# Designing a minibinder for an ArsR family transcriptional regulator

Target sequence: MTTLDSKLAVKALAALAHETRLAVFRLLVTAGRSGMSPGAIAEKLGLPAPTLSFHLKELAHAELIEGKSQGRFIIYCASYDHMQTLMDFLMENCCAAEQAEQCGCATNETEA

Starting binder: SHSVREKVSMLRAAMILLEAFAQMNKKNPKKIKEKLEELEGLVNSFVERVLNDPNASEEDKQMVRDLKKNFEDLKKMVKKILAQ

Structure prediction before any mutation:
């Protein structure tokens, strides 16, 4: 049984299919468990605050990142466990047809 | 075709996540290498099937060539991560 359903996988794919969101995600991965505040992210990437806020929401909704309160600030970190689960899900499910063909039932069945 | 485009998208996403996984697990290079080898097998099998399919369009074939290039770039990036 996978711990990640198909809808969450679709959200994660959609969230990562955007240059700005990918840059934010990779920055937070590099920052590690210390994470980063939205202000630090915006400064590092040269992003307007409303633009960054939107992208952080999309990444968090896809469970690729987590926000935690630290006093009056929110610190964002990449979600380590969800990332491994999503990667395993994609690798397991992207090639189901290939696995069926490896069972010997696929040779020349698609020839017209 | 639509099916080729979908599989390319999924494999590209898996590559992005594997890079992130490597950054977060650089103290466990064996696990990273195992996942990289697994993804390499999937990519190579898919690319080979599309390139050898006489019914595949040139657009499909170009998509899988680009996918293979993206994977080779990932291998270089993972090597850099593990060298840190």
């Amino acid at each position: 049984m996978t711990t990640l359903d198909s809808k969450l996988a679709v959200k994660a794919l959609a969230a990562l299919a955007h240059e700005t969101r990918l840059a934010v995600f990779r920055l937070l991965v590099t920052a590690g468990r210390s994470g980063m505040s939205p202000g630090a992210i915006a400064e590092k990437l040269g992003l307007p605050a409303p633009t960054l806020s939107f992208h952080l929401k999309e990444l968090a909704h896809a469970e690729l990142i987590e926000g935690k309160s630290q006093g009056r600030f929110i610190i964002y970190c990449a979600s380590y466990d969800h990332m491994q689960t999503l990667m395993d899900f994609l690798m397991e499910n992207c090639c189901a047809a290939e696995q069926a063909e490896q069972c010997g039932c696929a040779t020349n069945e698609t020839e017209a | 075709s639509h099916s080729v485009r979908e599989k390319v998208s999924m494999l590209r996403a898996a590559m992005i996540l594997l890079e992130a996984f490597a950054q977060m697990n650089k103290k466990n290079p064996k696990k990273i290498k195992e996942k990289l080898e697994e993804l390499e097998g999937l990519v190579n099998s898919f690319v080979e099937r599309v390139l050898n399919d006489p019914n595949a369009s040139e657009e499909d074939k170009q998509m899988v060539r680009d996918l293979k290039k993206n994977f080779e770039d990932l291998k270089k990036m993972v090597k850099k991560i593990l060298a840190q």

The structures and binding effects described here are computed predictions, not measurements.

## Alanine 20 to lysine

Does this swap make the binder stick better? No, predicted binding is far worse. Binder Ala20 nestles against target Phe25, Val29 and Met83, whereas the variant finds no reliable binding position. This greasy patch probably cannot accommodate a long, charged side chain. The starting design remains the parent, the best so far, on which the next step builds.

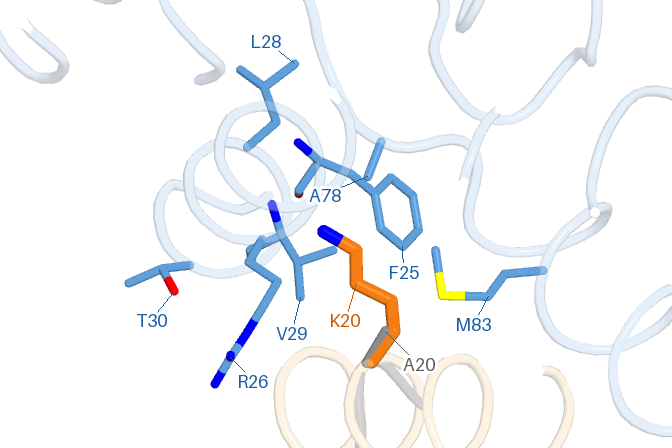
Alanine 20 (gray) to lysine (orange), overlaid on the parent's pose, with target residues including Phe25, Val29 and Met83 in blue. In every panel, a dashed line is a polar contact in that particular model; the text goes by what most predictions agree on, which may be fewer bonds.

## Glutamate 38 to arginine, serine 45 to lysine

Which way does binding move with this pair? Upward, in the prediction, making this the new parent. On binder helix 2, Arg38 keeps glutamate's contact with target Met91, while Lys45 rests against target Glu98 in place of serine's hydrogen bond. Added positive charge may suit this acidic stretch, though neither swap can claim the credit alone.

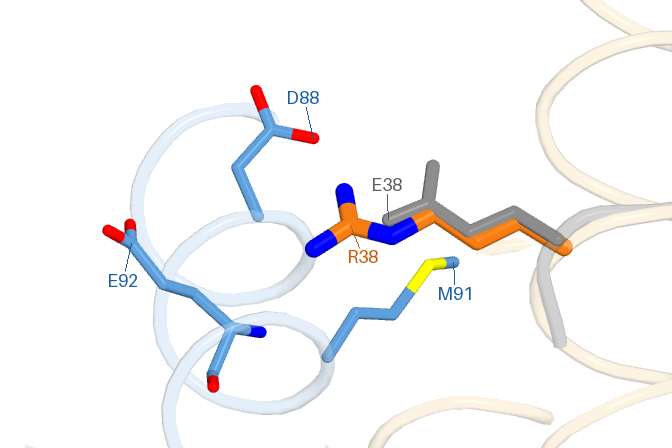
Glutamate 38 to arginine, with target Asp88, Met91 and Glu92.

## Leucine 18 to tyrosine, phenylalanine 46 to tyrosine

Where do two tyrosines land relative to the parent? Far below it in predicted binding. Binder position 18 still touches target Met87, and 46 still grazes target Glu98, but binder Lys7 loses its salt bridge to that glutamate. The larger, more polar side chains may disturb the fit.

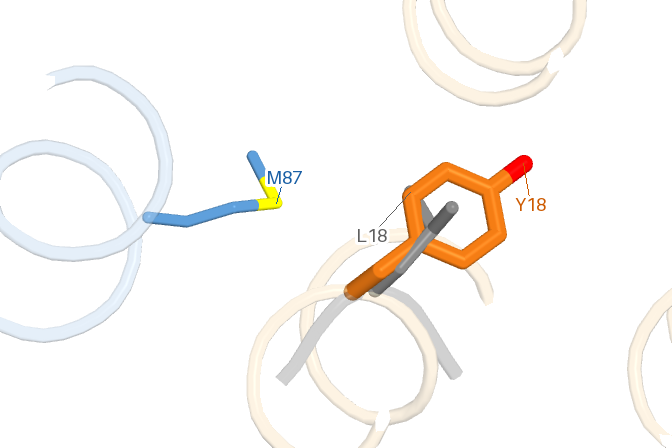
Leucine 18 to tyrosine beside target Met87, with the parent overlaid on the new pose.

## Methionine 10 to phenylalanine, glutamate 19 to proline

Do these helix 1 swaps tighten binding? No, it is predicted to weaken sharply. Binder Phe10 reaches beyond target Leu90 to Leu13, Asn93 and Cys94, but Pro19 gives up the salt bridge to target Arg26, and binder Asn25 loses target Tyr80. Proline lacks a backbone amide hydrogen and may also distort the helix.

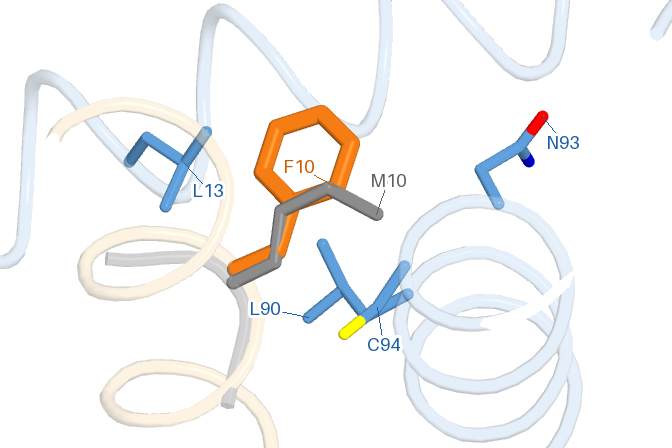
Methionine 10 to phenylalanine, with target Leu13, Leu90, Asn93 and Cys94.

## Serine 9 to asparagine, leucine 11 to arginine

In which direction does this step take predicted binding? Steeply downward. Binder position 9 still skims target Leu13, and 11 still meets target Cys94, where arginine may be a poor substitute for nonpolar leucine. Binder Lys7 and Asn25 also lose their links to target Glu98 and Tyr80, respectively.

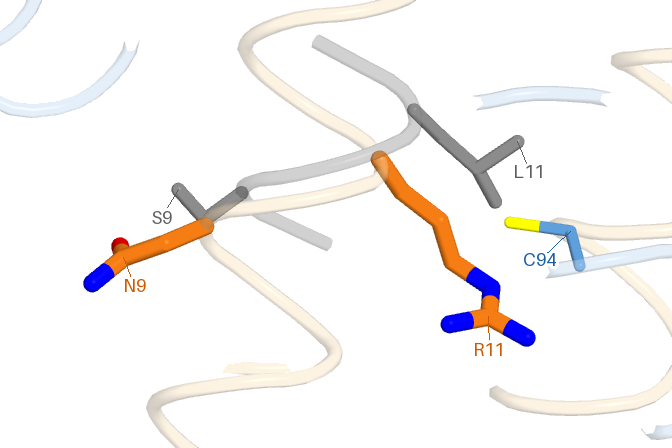
Leucine 11 to arginine and serine 9 to asparagine, with target Cys94.

## Phenylalanine 21 to isoleucine

How does isoleucine here compare with the parent? It is predicted to bind better, and is carried forward. On binder helix 1, Phe21 touches target Tyr80, Gln84 and Met87; Ile21 keeps these and adds Met83. The smaller, branched side chain seems to fit more snugly against this target helix.

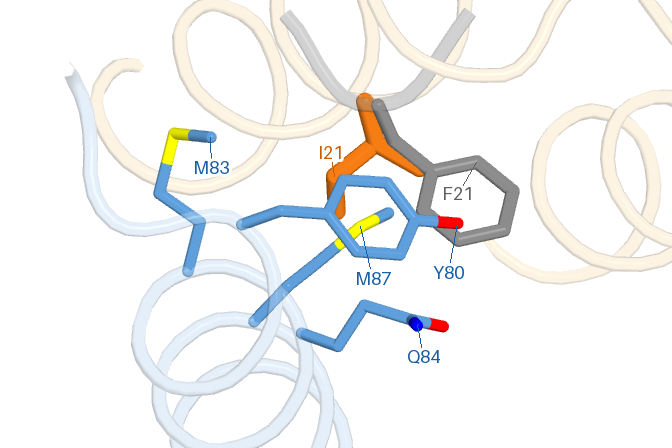
Phenylalanine 21 to isoleucine, with target Tyr80, Met83, Gln84 and Met87.

## Glutamine 23 to tyrosine, leucine 42 to asparagine

Does this pair improve the binder's grip? No, modelled binding is far worse. Binder Tyr23 keeps target Val29 and adds Thr30, but Asn42 trades leucine's contacts with target Met91, Cys95 and Gln99 for Cys94. Lost hydrophobic packing is a plausible cause, though either swap could contribute.

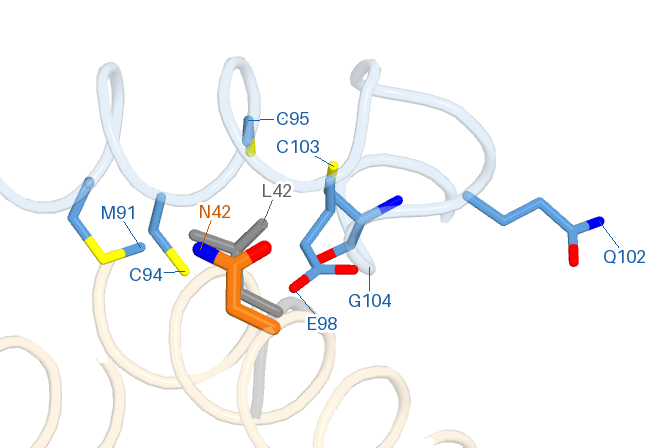
Leucine 42 to asparagine, with target residues including Met91, Cys94 and Cys95.

## Leucine 42 to methionine

Which way does methionine shift binding? Downward, by prediction. Binder Met42 retains target Met91 and Cys95, exchanging Gln99 for Cys94. Being hydrophobic is apparently not enough: leucine's branched, less flexible shape may matter too.

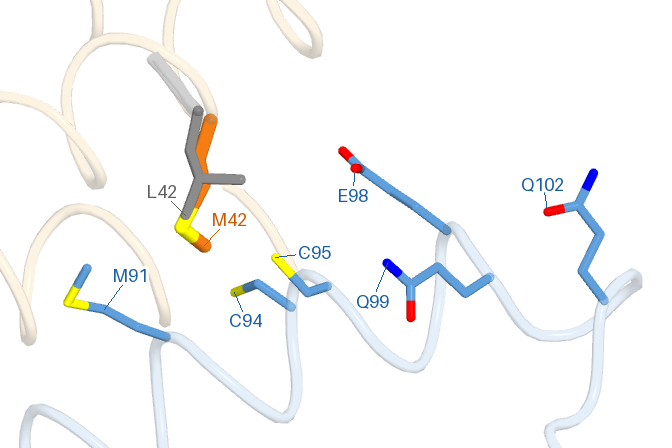
Leucine 42 to methionine, with target residues including Met91, Cys94, Cys95 and Gln99.

## Alanine 13 to glycine, phenylalanine 46 to isoleucine

Where does this variant stand against the parent? Above it in predicted binding, so both swaps stay. Binder Gly13, like alanine, only brushes target Leu13 and Leu90, and Ile46 touches target Glu98 less than phenylalanine does. These contacts do not explain the gain. Elsewhere, binder His2 picks up target Cys94 and a hydrogen bond to the Asn93 backbone, which may help.

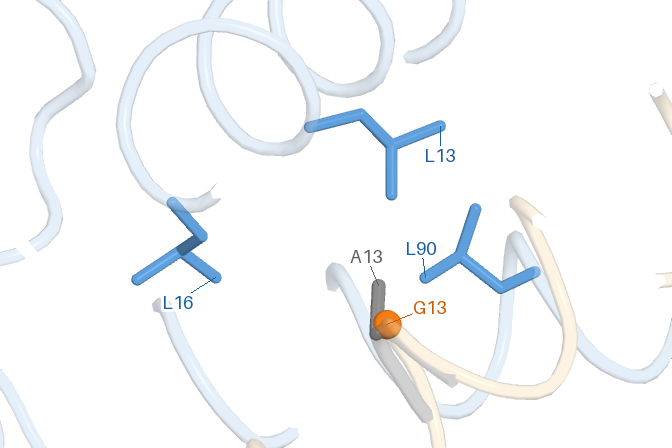
Alanine 13 to glycine, with target Leu13, Leu16 and Leu90.

## Lysine 35 to threonine, arginine 49 to glutamate

Do these helix 2 swaps help the binder stick? No, predicted binding stays roughly level, and the parent is kept. Binder Thr35 retains target Met87 and gains Met91, but loses the salt bridge to Asp88. Binder Glu49 replaces a salt bridge to target Glu98 with a nearby like charge. Either these bridges contribute little or the new packing offsets their loss.

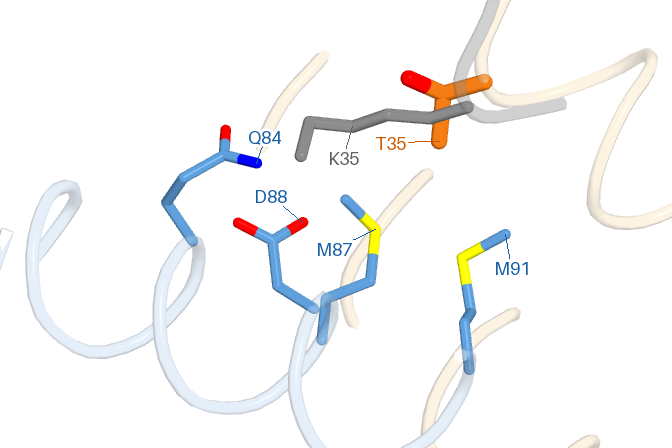
Lysine 35 to threonine, with target Gln84, Met87, Asp88 and Met91.

## Arginine 49 to tyrosine

Does tyrosine move binding up or down? Neither, appreciably, in the prediction, so the parent stands. Binder Tyr49 lies against target Glu98 and hydrogen-bonds to Glu101, apparently a fair exchange for arginine's salt bridge to Glu98.

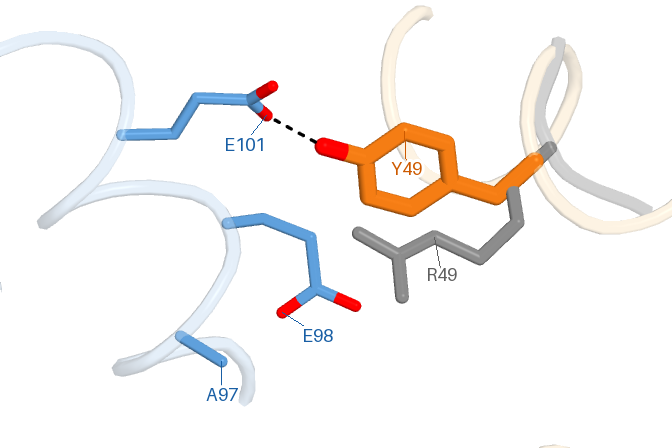
Arginine 49 to tyrosine, with target Ala97, Glu98 and Glu101.

## Leucine 17 to asparagine

Where does asparagine place the design? Far below the parent in computed binding. On helix 1, binder Leu17 presses against target Met83, Leu86 and Met87; Asn17 loses Met87. Burying a polar amide among these nonpolar side chains probably costs hydrogen bonds to water without replacing them.

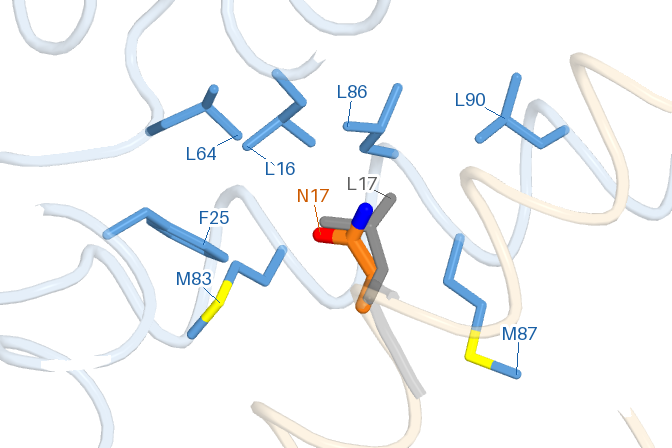
Leucine 17 to asparagine, with target residues including Met83, Leu86 and Met87.

## Alanine 20 to leucine

Does leucine here strengthen binding? No, it is predicted to be far weaker. Binder Leu20 meets the same target residues as alanine, Phe25, Val29 and Met83, while binder Gln23 loses Val29. With both lysine and leucine faring badly, the likely constraint is space.

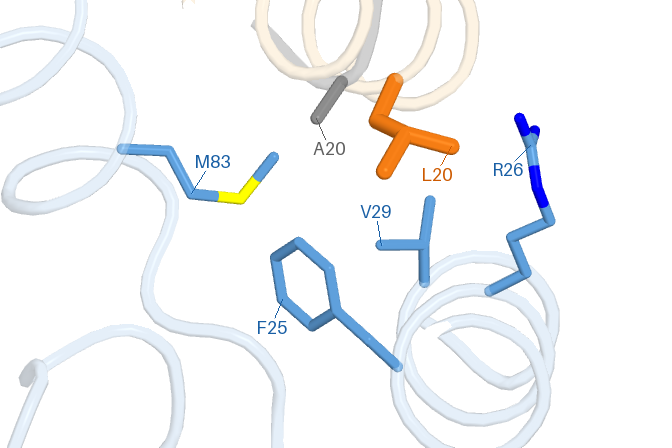
Alanine 20 to leucine, with target Phe25, Arg26, Val29 and Met83.

## Leucine 11 to alanine

What direction does predicted binding take with this swap? Downward. Binder Leu11 covers target Cys94 and Cys95, but Ala11 seems too short for any lasting contact. Binder His2 also loses its hydrogen bond to target Asn93, and new contacts with target Ala97 apparently do not compensate.

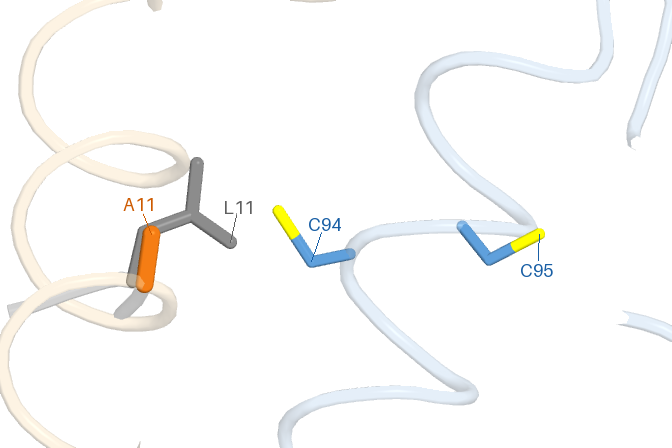
Leucine 11 to alanine, with target Cys94 and Cys95.

## Leucine 42 to proline, arginine 49 to glutamate

How does this pair rank against the parent? Far below it, by prediction. Binder Pro42 trades target Met91 and Gln99 for Cys94 and Cys95, while binder positions 7 and 49 lose their salt bridges to target Glu98. Since Glu49 is tolerated alongside Thr35, proline disrupting helix 2 is the likelier cause, though it is not tested alone.

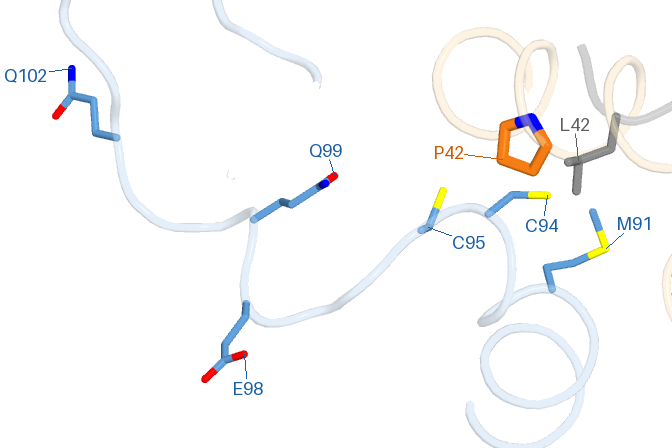
Leucine 42 to proline, with target residues including Met91, Cys94, Cys95 and Gln99.

## Leucine 17 to asparagine, isoleucine 46 to threonine

Does this combination bind better? No, it is predicted to do far worse. In the parent, binder Leu17 sits against target Met83, Leu86 and Met87, and Ile46 grazes target Glu98. The variant has no dependable bound structure to compare. Asn17 is damaging by itself, so threonine's share is unclear.

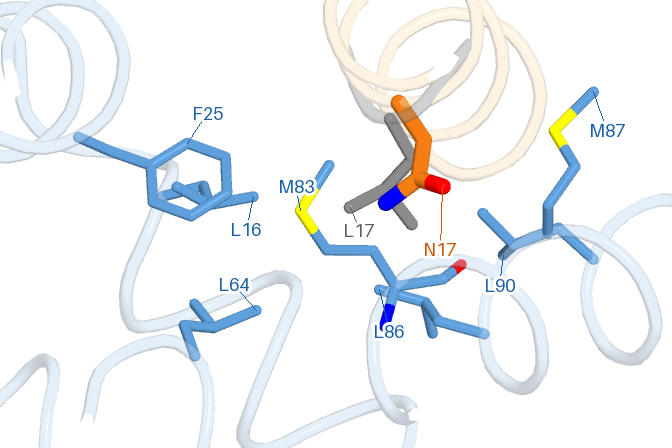
Leucine 17 to asparagine, with target residues including Phe25, Met83, Leu86 and Met87.

## The resulting design

The best design combines alanine 13 to glycine, phenylalanine 21 to isoleucine, glutamate 38 to arginine, serine 45 to lysine and phenylalanine 46 to isoleucine. It is predicted to bind far better than the start, with a confidently modelled interface.

Final binder: SHSVREKVSMLRGAMILLEAIAQMNKKNPKKIKEKLERLEGLVNKIVERVLNDPNASEEDKQMVRDLKKNFEDLKKMVKKILAQ

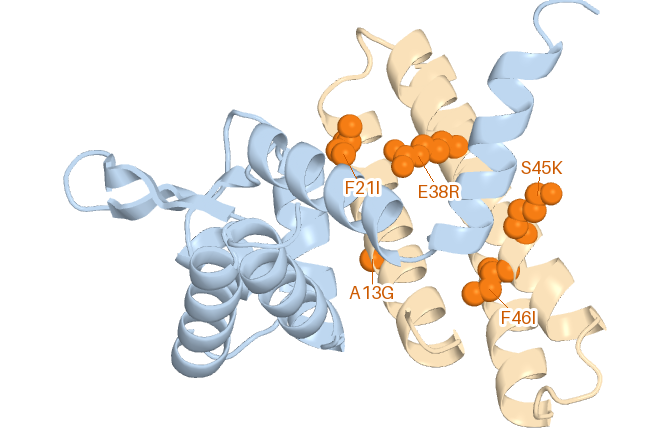
The final complex, with the target pale blue, the binder pale orange and changed side chains as orange spheres.

## What this target wants

The predictions favor a closely fitted hydrophobic face. On binder helix 1, that means leucine at 17 and isoleucine at 21 against target Met83 and Met87, a small alanine at 20 beside target Phe25 and Val29, and leucine at 11 to reach target Cys94 and Cys95. On helix 2, leucine at 42, against target Met91, is preferred even to methionine.

Around this core, the favored design pairs binder Glu19 with target Arg26, Asn25 with target Tyr80, and Lys7 with target Glu98. Binder Arg38 with Lys45, and Gly13 with Ile46, are supported only as pairs, while position 49 tolerates change.

The predictions argue against bulk at binder position 20, a polar side chain at 17 and trimming at 11. Paired swaps also caution against charge at 11, polarity at 42 and proline within either interface helix.